Engineer: What surface does this 82-residue minibinder cover? Its target is preprotein translocase subunit SecG from Pasteurellaceae, possibly just one domain of it.

The target sequence is MTETISVNHHTFQTLAIQSLRYCMGRRTFAVIDCVEFIREHWQDLTKHTKAIIIRDLDEALQSHEDDLRDNRGYCYLGDQCDYQKWKNLRKWINSQPSES

The starting binder is GIEVLDVEVTLDRARPILRFKTDFEVDGNVHRRDKEVPFPADATDVTVDPFVNKDGRLYNAILYIRDGETRITSVFIASANQ

Co-folded model of the target and the binder:
């Protein structure tokens, strides 16, 4: 049997921010999905949305690195592989054209 | 460019597939695209958000929960230069 799925008309910008915030610290599949989504559609994000994503990503990476430095039993972004995926996304963002 | 007129989305958990029926307009002409994609039968809280990128490509963004985690993907539907 089929079921009808809700179709939303959010701005695309809000969806991109929410996906980042929901997927950080999750398991590998959520991380891969989110990274791919952001990379594929980065050029369609506004300057404001890009700035929010960069800030949130920088804060999350710093939190993870602080957890490592403090020898905590857990780290903010999960295991090293998932942390590296977020770090690679942040480096990829640096290679993208800036908007003045 | 593409103007989205209507999107109808159904989930058939038995096959499992997500089906999009998208009506859109290009240069005053109305078009429809039917598209089916494989989709996890155990996904919950599925929502779809259509958007047109700056290159005139229409996508459906799909947000859903699986194994307690939020997942996101997008499916290409149509292009203005098709």
């Amino acid at each position: 049997m089929t079921e009808t799925i809700s179709v939303n008309h959010h701005t695309f910008q809000t969806l991109a921010i929410q996906s980042l915030r929901y997927c950080m610290g999750r398991r590998t599949f959520a991380v891969i999905d989110c990274v791919e989504f952001i990379r594929e559609h980065w050029q369609d994000l506004t300057k404001h949305t890009k700035a929010i994503i960069i800030r949130d990503l920088d804060e999350a990476l710093q939190s993870h690195e602080d957890d490592l430095r403090d020898n905590r039993g857990y780290c903010y972004l999960g295991d090293q592989c998932d942390y590296q995926k977020w770090k690679n996304l942040r480096k990829w963002i640096n290679s993208q054209p800036s908007e003045s | 460019g593409i103007e989205v007129l209507d999107v109808e989305v159904t989930l058939d958990r038995a096959r499992p597939i997500l089906r999009f029926k998208t009506d859109f307009e290009v240069d005053g002409n109305v078009h429809r695209r039917d598209k089916e994609v494989p989709f996890p039968a155990d996904a919950t809280d599925v929502t779809v958000d259509p958007f047109v990128n700056k290159d005139g490509r229409l996508y459906n963004a799909i947000l859903y929960i699986r194994d307690g985690e939020t997942r996101i993907t997008s499916v290409f539907i149509a292009s203005a230069n098709q």

Analyst: It covers the target's N-terminal strand and following loop, from Thr2 to Asn8, and a helical face that includes Leu15, Tyr22, Asp33, Phe37 and His41. All structures and outcomes here are computed predictions, untested by experiment. Each candidate mutates the template, meaning the best binder so far.

Engineer: What happens with R71K and T73I, in the binder's strand 6?

Analyst: Arg71 forms a salt bridge with target Asp33 and rests against Phe29 and Ala30, while Thr73 grazes target Phe37. By the model, this candidate is less likely to bind, so the template stays. No reliable pose emerges. Lysine keeps the charge but may miss arginine's reach, though T73I could also be responsible.

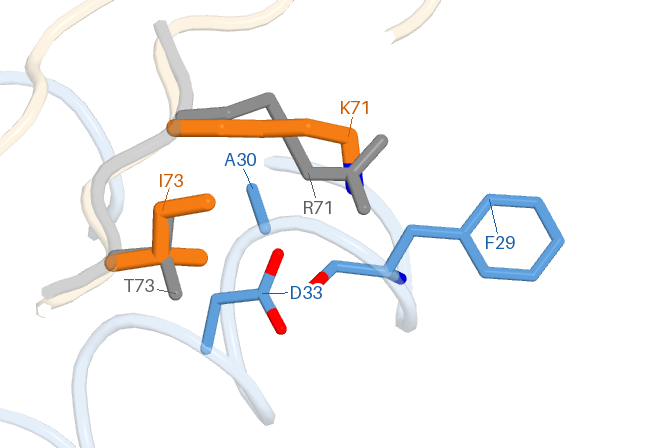
R71K and T73I near target Phe29, Ala30 and Asp33, with old side chains gray, new ones orange and target residues blue. Only one of the repeated predictions is pictured each time, with dashes for its possible hydrogen bonds; a bond that most other predictions lack is treated as absent in the text.

Engineer: And D67I with E69Q?

Analyst: Loop residue Asp67 has a backbone hydrogen bond to target Arg27. Glu69, in strand 6, salt-bridges that arginine, bonds to its backbone and touches target Arg26 and Ala30. The model makes binding far less likely. The binder's placement is uncertain, but removing two negative charges beside an arginine plausibly costs attraction.

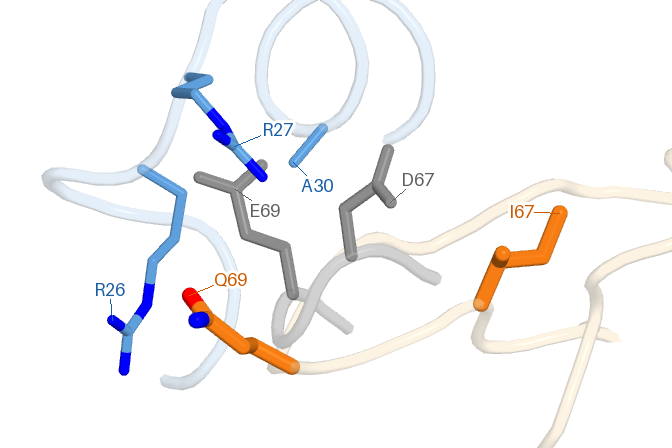
D67I and E69Q, overlaid on the template's pose, beside target Arg26, Arg27 and Ala30.

Engineer: How about R71L with I72V?

Analyst: Arg71 pairs with target Asp33, and its neighbor Ile72 sits against target Leu15, Ser19 and Phe37. Binding is predicted to be less likely. There is no dependable pose to inspect. Leucine cannot form the salt bridge, which may matter, but the shorter valine's share is unknown.

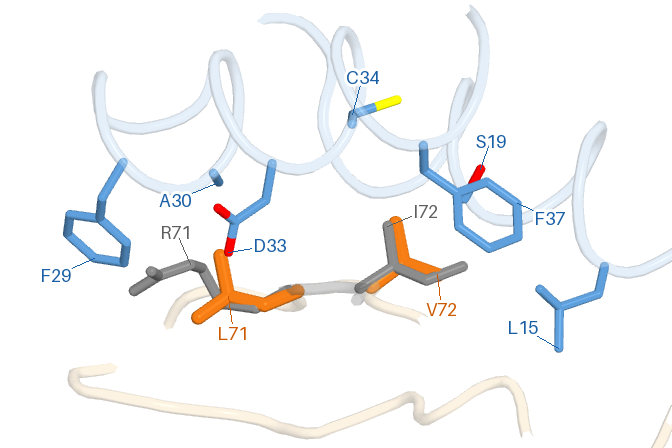
R71L and I72V among target Leu15, Ser19, Asp33 and Phe37.

Engineer: What about D49M and I72K?

Analyst: Asp49, in strand 4, touches target Leu15, as does Ile72. This pair is far less likely to bind, by the model, and cannot be placed with confidence. Lysine may put a charge into the nonpolar patch around target Leu15 and Phe37, although methionine could contribute.

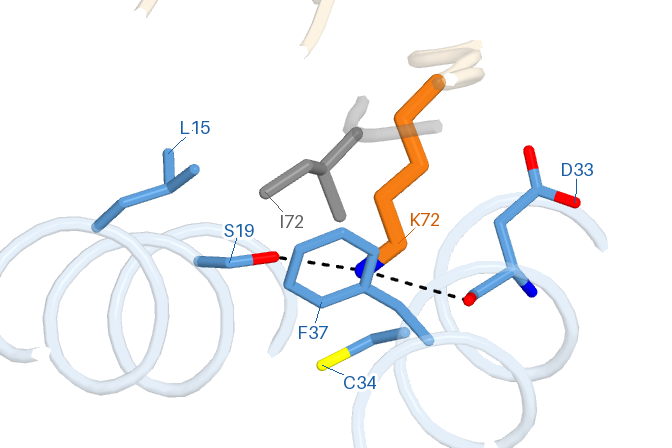
I72K with target Leu15, Ser19 and Phe37.

Engineer: What comes of R13K with V48R?

Analyst: Loop residue Arg13 salt-bridges target Glu3, and Val48, in strand 4, pairs its backbone with target Ser6 and Asn8. Predicted binding becomes much less likely, with no settled pose. Valine favors an extended backbone, so a long, charged replacement might disturb the pairing. Lysine might also weaken the bridge.

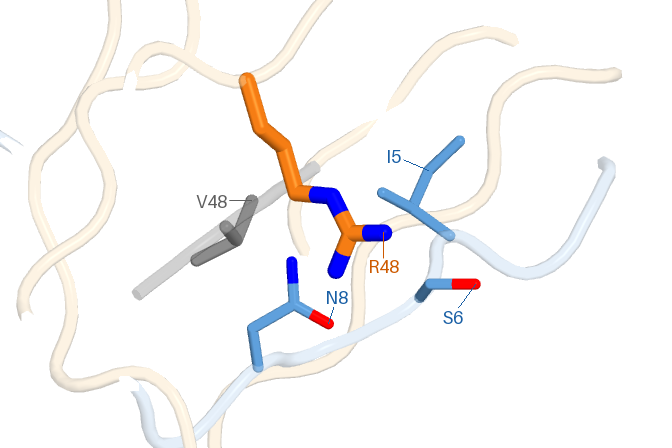
V48R, superimposed on the template's pose, beside target Ile5, Ser6 and Asn8.

Engineer: And D12A with R71E?

Analyst: Asp12, in strand 1, touches target Thr2, and Arg71 bridges to target Asp33. The model rates this candidate far less likely to bind. Its contacts are unresolved, but reversing the charge at 71 would set two acids together, making repulsion a reasonable suspect.

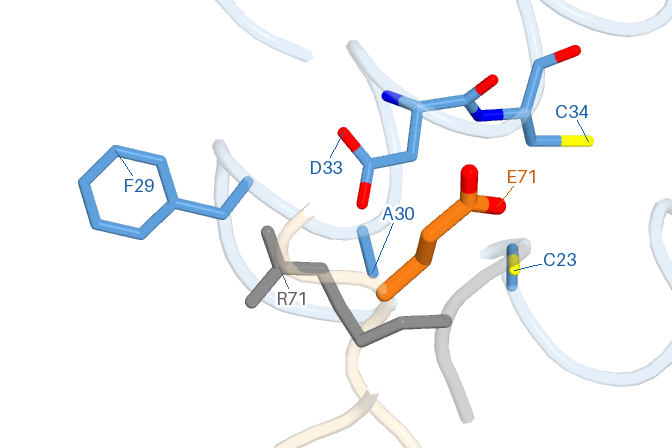
R71E, laid onto the template's pose, near target Phe29, Ala30 and Asp33.

Engineer: How do D12E and V46R fare?

Analyst: Asp12 meets target Thr2, while loop residue Val46 leans on target Ile5. The modelled chance of binding falls sharply, and no trustworthy pose remains. Glutamate keeps the charge at 12, whereas arginine brings one to a hydrophobic contact. That seems the harsher change, though neither is isolated.

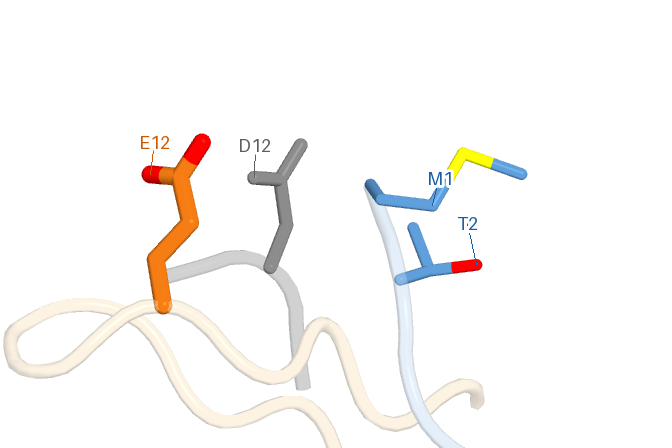
D12E beside target Met1 and Thr2.

Engineer: What do T10L and T70L do?

Analyst: Thr10, in strand 1, only brushes target residues Thr2 through Ile5. Thr70, in strand 6, lies against target Tyr22. By the model, binding is about as likely as before, so the starting binder remains the template. Leu10 contacts target Thr2 and Thr4, and Leu70 keeps the tyrosine contact. Elsewhere, binder Asp49 gains a hydrogen bond to target His10 while binder Asp67 loses its bond to target Arg27, so gains and losses may cancel.

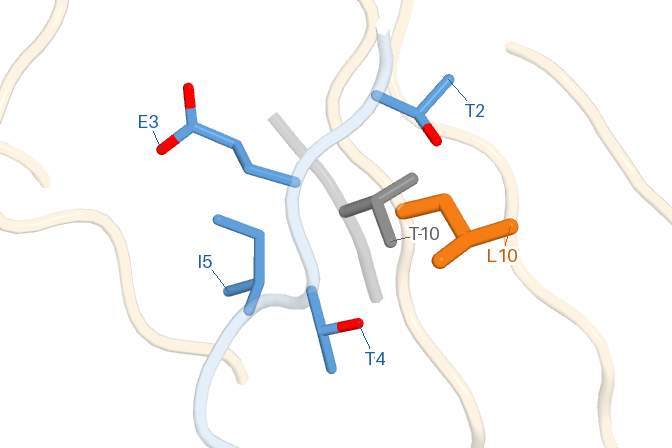
T10L along target Thr2, Glu3, Thr4 and Ile5.

Engineer: And V9F with T47Y?

Analyst: Val9, in strand 1, pairs its backbone with target Ile5 and nestles against that residue and target Val7. Thr47, in strand 4, skims the same stretch. The candidate is far less likely to bind in the prediction, which leaves its position unclear. Two aromatic rings may be too bulky where the backbones approach closely.

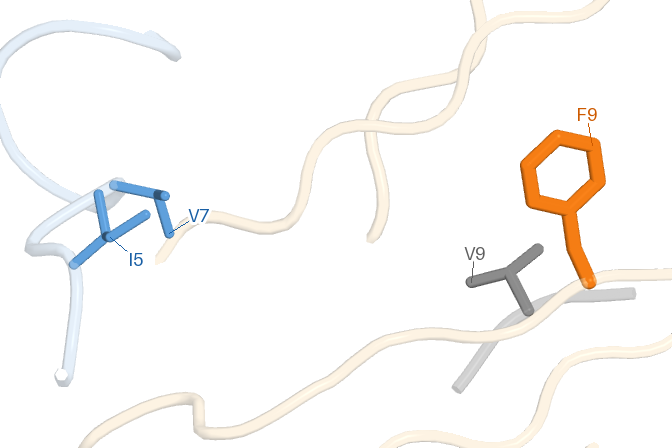
V9F next to target Ile5 and Val7.

Engineer: What about T70Q with I72V?

Analyst: Thr70 touches target Tyr22, and Ile72 touches target Leu15, Ser19 and Phe37. This candidate is more likely to bind, by the model, and becomes the template. Gln70 hydrogen-bonds to target Gln18 and adds a backbone hydrogen bond to Tyr22. Val72 keeps target Ser19 and Phe37 but loses Leu15. The added polar bonds may explain the gain, though the mutations arrive together.

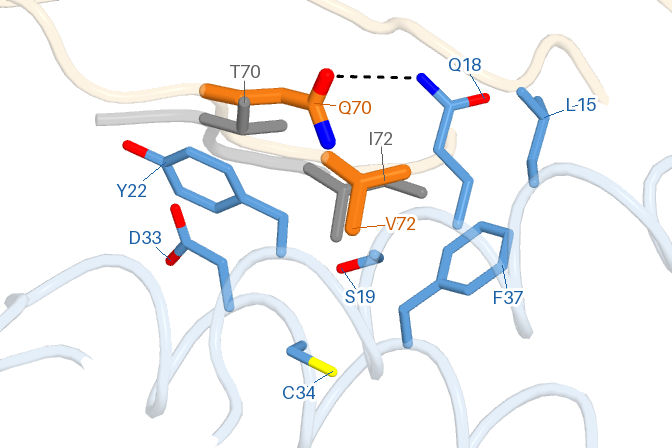
T70Q and I72V with target Leu15, Gln18, Ser19, Tyr22 and Phe37.

Engineer: On that template, what do V48T and A61L give?

Analyst: Val48 pairs with the target backbone at Ser6 and Asn8, and Ala61, in strand 5, touches target Phe37. The model finds binding far less likely. Thr48 keeps the pairing and Leu61 reaches target Phe12, Leu15 and Phe37, but binder Ser74 loses target Phe37 and binder Val9 loses target Val7. Leucine may crowd the interface, or polar threonine may suit its site poorly.

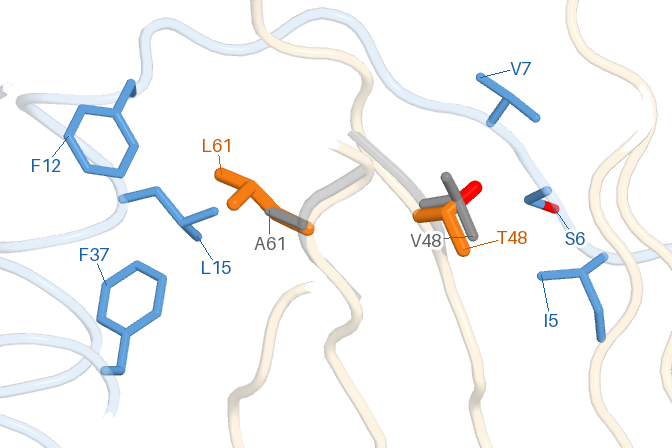
V48T and A61L near target Ser6, Phe12, Leu15 and Phe37.

Engineer: And V4L with E69D?

Analyst: Val4, in strand 1, has no lasting target contact. In this template, Glu69 touches and hydrogen-bonds to target Thr28. Binding comes out much less likely in the model, without a reliable pose. Aspartate keeps the charge but may be too short to reach that region. An indirect effect of Leu4 remains possible.

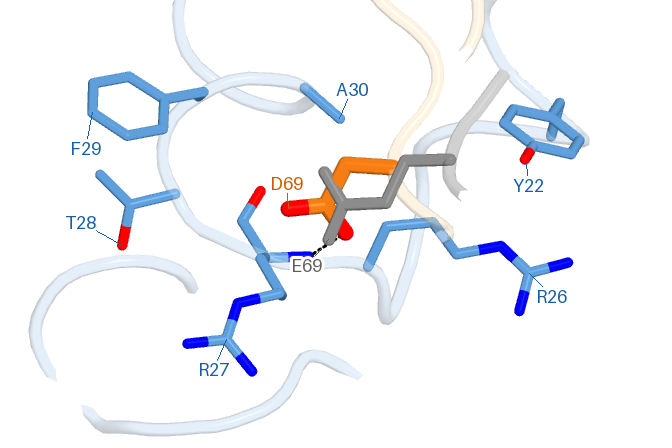
E69D near target Arg26, Arg27, Thr28 and Ala30.

Engineer: How about K54L and Y59F?

Analyst: Loop residue Lys54 touches target Gln43 and bonds to its backbone, while Tyr59, in strand 5, rests on target His41. By the model, these mutations make binding less likely. Leu54 has a backbone hydrogen bond to target Asp44 instead, and Phe59 retains the histidine contact. Losing lysine's amine or tyrosine's hydroxyl may be unfavorable at this polar patch.

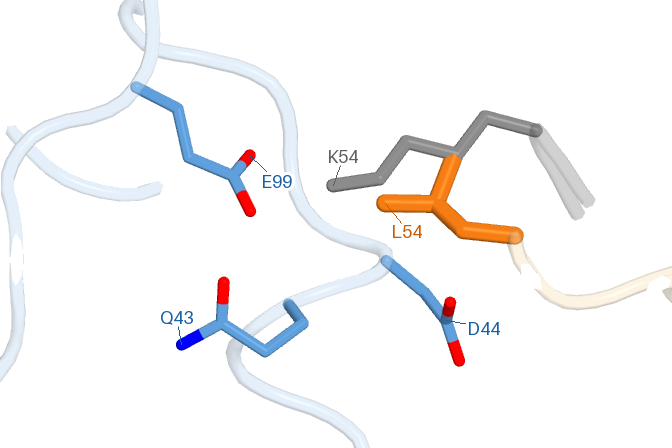
K54L with target Gln43, Asp44 and Glu99.

Engineer: What follows from Q70I with R71K?

Analyst: Gln70 bonds to target Gln18 and Tyr22, and Arg71 bridges to target Asp33. The predicted likelihood of binding drops steeply, and the pose is uncertain. Isoleucine's side chain cannot hydrogen-bond, and lysine lacks arginine's broad bonding group, so two adjacent polar contacts may suffer.

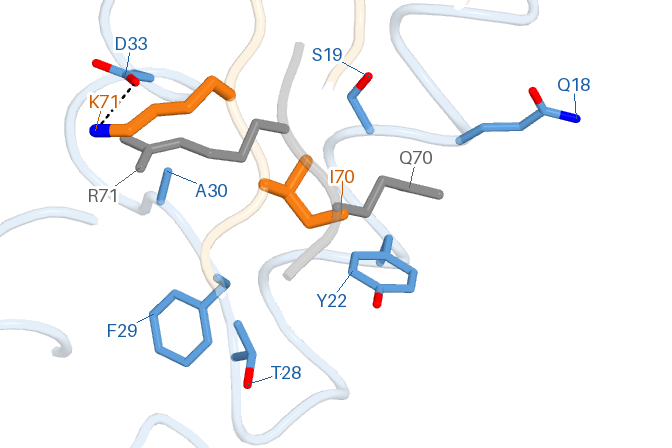
Q70I and R71K beside target Gln18, Tyr22 and Asp33.

Engineer: And D12I with V48L?

Analyst: Asp12 now only grazes target Met1 and Thr2, while Val48 pairs with target Ser6 and Asn8. The model judges this candidate far less likely to bind. Ile12 touches target Thr2, and Leu48 keeps the pairing and adds target Val7. However, binder Val9 loses its packing against that valine, as does binder Leu11 against target Glu3. Either mutation might unsettle strand 1, but the contacts hardly explain so large a drop.

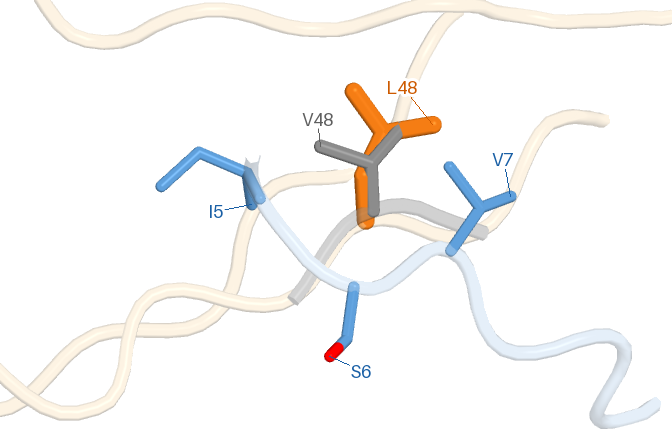
V48L alongside target Ile5, Ser6 and Val7.

Engineer: What happens with A61F and Q70Y?

Analyst: Ala61 contacts target Phe37, and Gln70 bonds to target Gln18 and Tyr22. Binding is far less likely, according to the model, which offers no firm placement. A ring may overfill the space at 61, and tyrosine may not reproduce glutamine's bonding geometry.

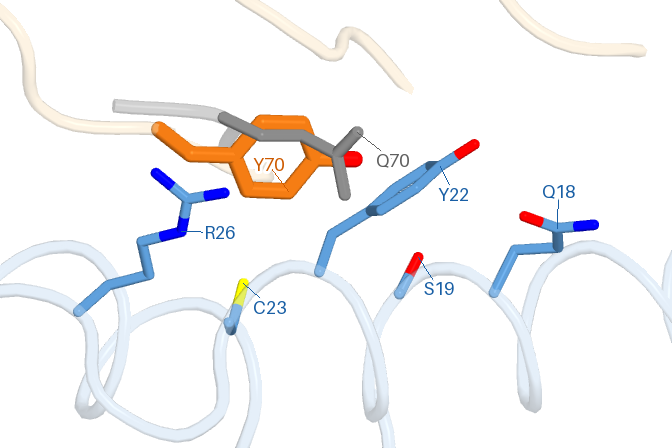
Q70Y near target Gln18, Tyr22 and Arg26.

Engineer: How do V46I and A61V fare?

Analyst: Val46 sits on target Ile5, and Ala61 on target Phe37. The model rates this pair more likely to bind, and both enter the template. Ile46 keeps its contact, while Val61 reaches target Phe12, Leu15 and Phe37. Leucine reaches the same three, so any advantage probably lies in valine's compact, strand-favoring shape. Ile46 may contribute too.

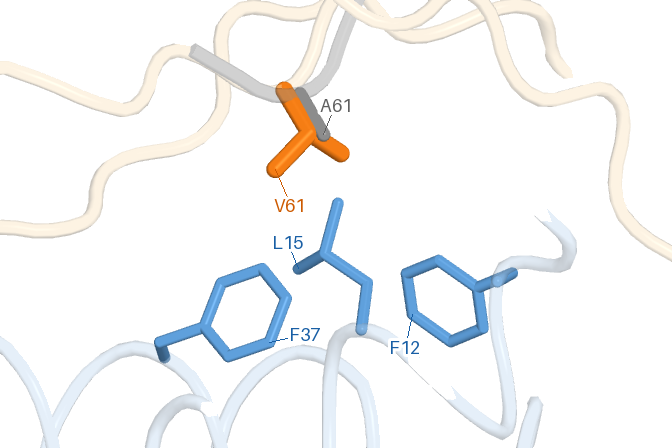
A61V against target Phe12, Leu15 and Phe37.

Engineer: And D49F with V72M?

Analyst: Here Asp49 touches target Asn8, His10 and Leu15, bonding to the histidine's backbone and side chain. Val72 meets target Ser19 and Phe37. This candidate is predicted to be much less likely to bind, and its contacts cannot be trusted. Phenylalanine would forfeit aspartate's hydrogen bonds, and flexible methionine may fit less snugly than a branched residue.

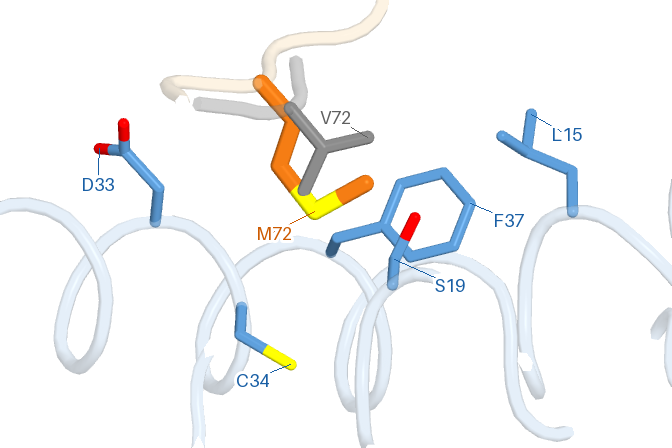
V72M among target Leu15, Ser19 and Phe37.

Engineer: What about I2L with V72I?

Analyst: Ile2, in a loop, makes no consistent target contact, and Val72 touches target Ser19 and Phe37. Binding becomes more likely, by the model, so both mutations are kept. Leu2 still has no steady partner, and Ile72 touches the same two residues as valine. Its extra carbon may fill the site better, but the contacts do not settle which mutation helps.

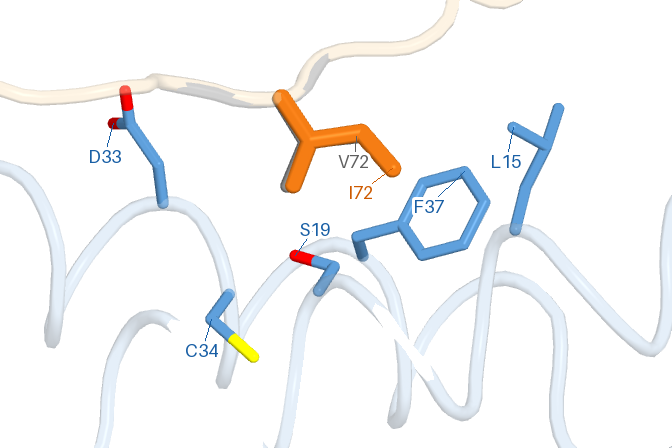
V72I with target Leu15, Ser19 and Phe37.

Engineer: Which design ranks highest overall?

Analyst: That latest template, which is far more likely to bind than the starting binder, by the model. It carries I2L, V46I, A61V and T70Q, with isoleucine back at 72.

Its sequence is GLEVLDVEVTLDRARPILRFKTDFEVDGNVHRRDKEVPFPADATDITVDPFVNKDGRLYNVILYIRDGEQRITSVFIASANQ

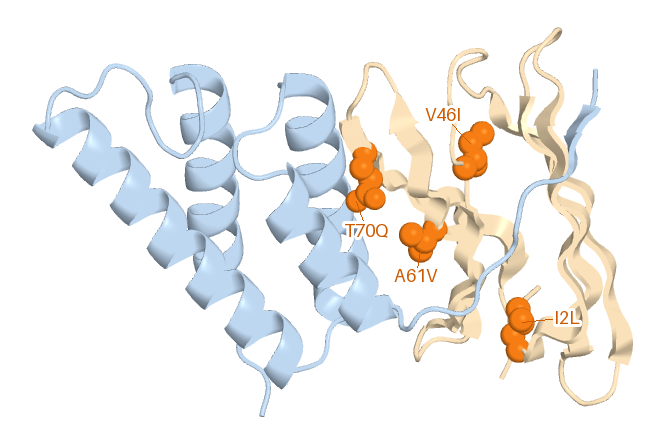
The final complex, with the target pale blue, the binder pale orange and side chains that differ from the start as orange spheres.

Engineer: So what does this target want from a binder?

Analyst: The predictions favor backbone pairing with the target's N-terminal stretch through binder Val9, Leu11 and Val48, supported by hydrophobic Ile46 and a salt bridge from Arg13 to target Glu3. On the helical face, they favor modest branched side chains around target Phe37: valine at binder position 61 and isoleucine at 72, where valine is also tolerated.

Polar contacts surround that patch. The favored binder offers Asp49 to target His10, Glu69 to target Arg27, Gln70 to target Tyr22 and Arg71 to target Asp33.

Because the mutations come in pairs, rules for single positions are inferences. Still, the predictions favor avoiding aromatic bulk at binder positions 9 and 61, positive charge at 46, 48 and 72, and even conservative replacements of Val48, Glu69 or Arg71.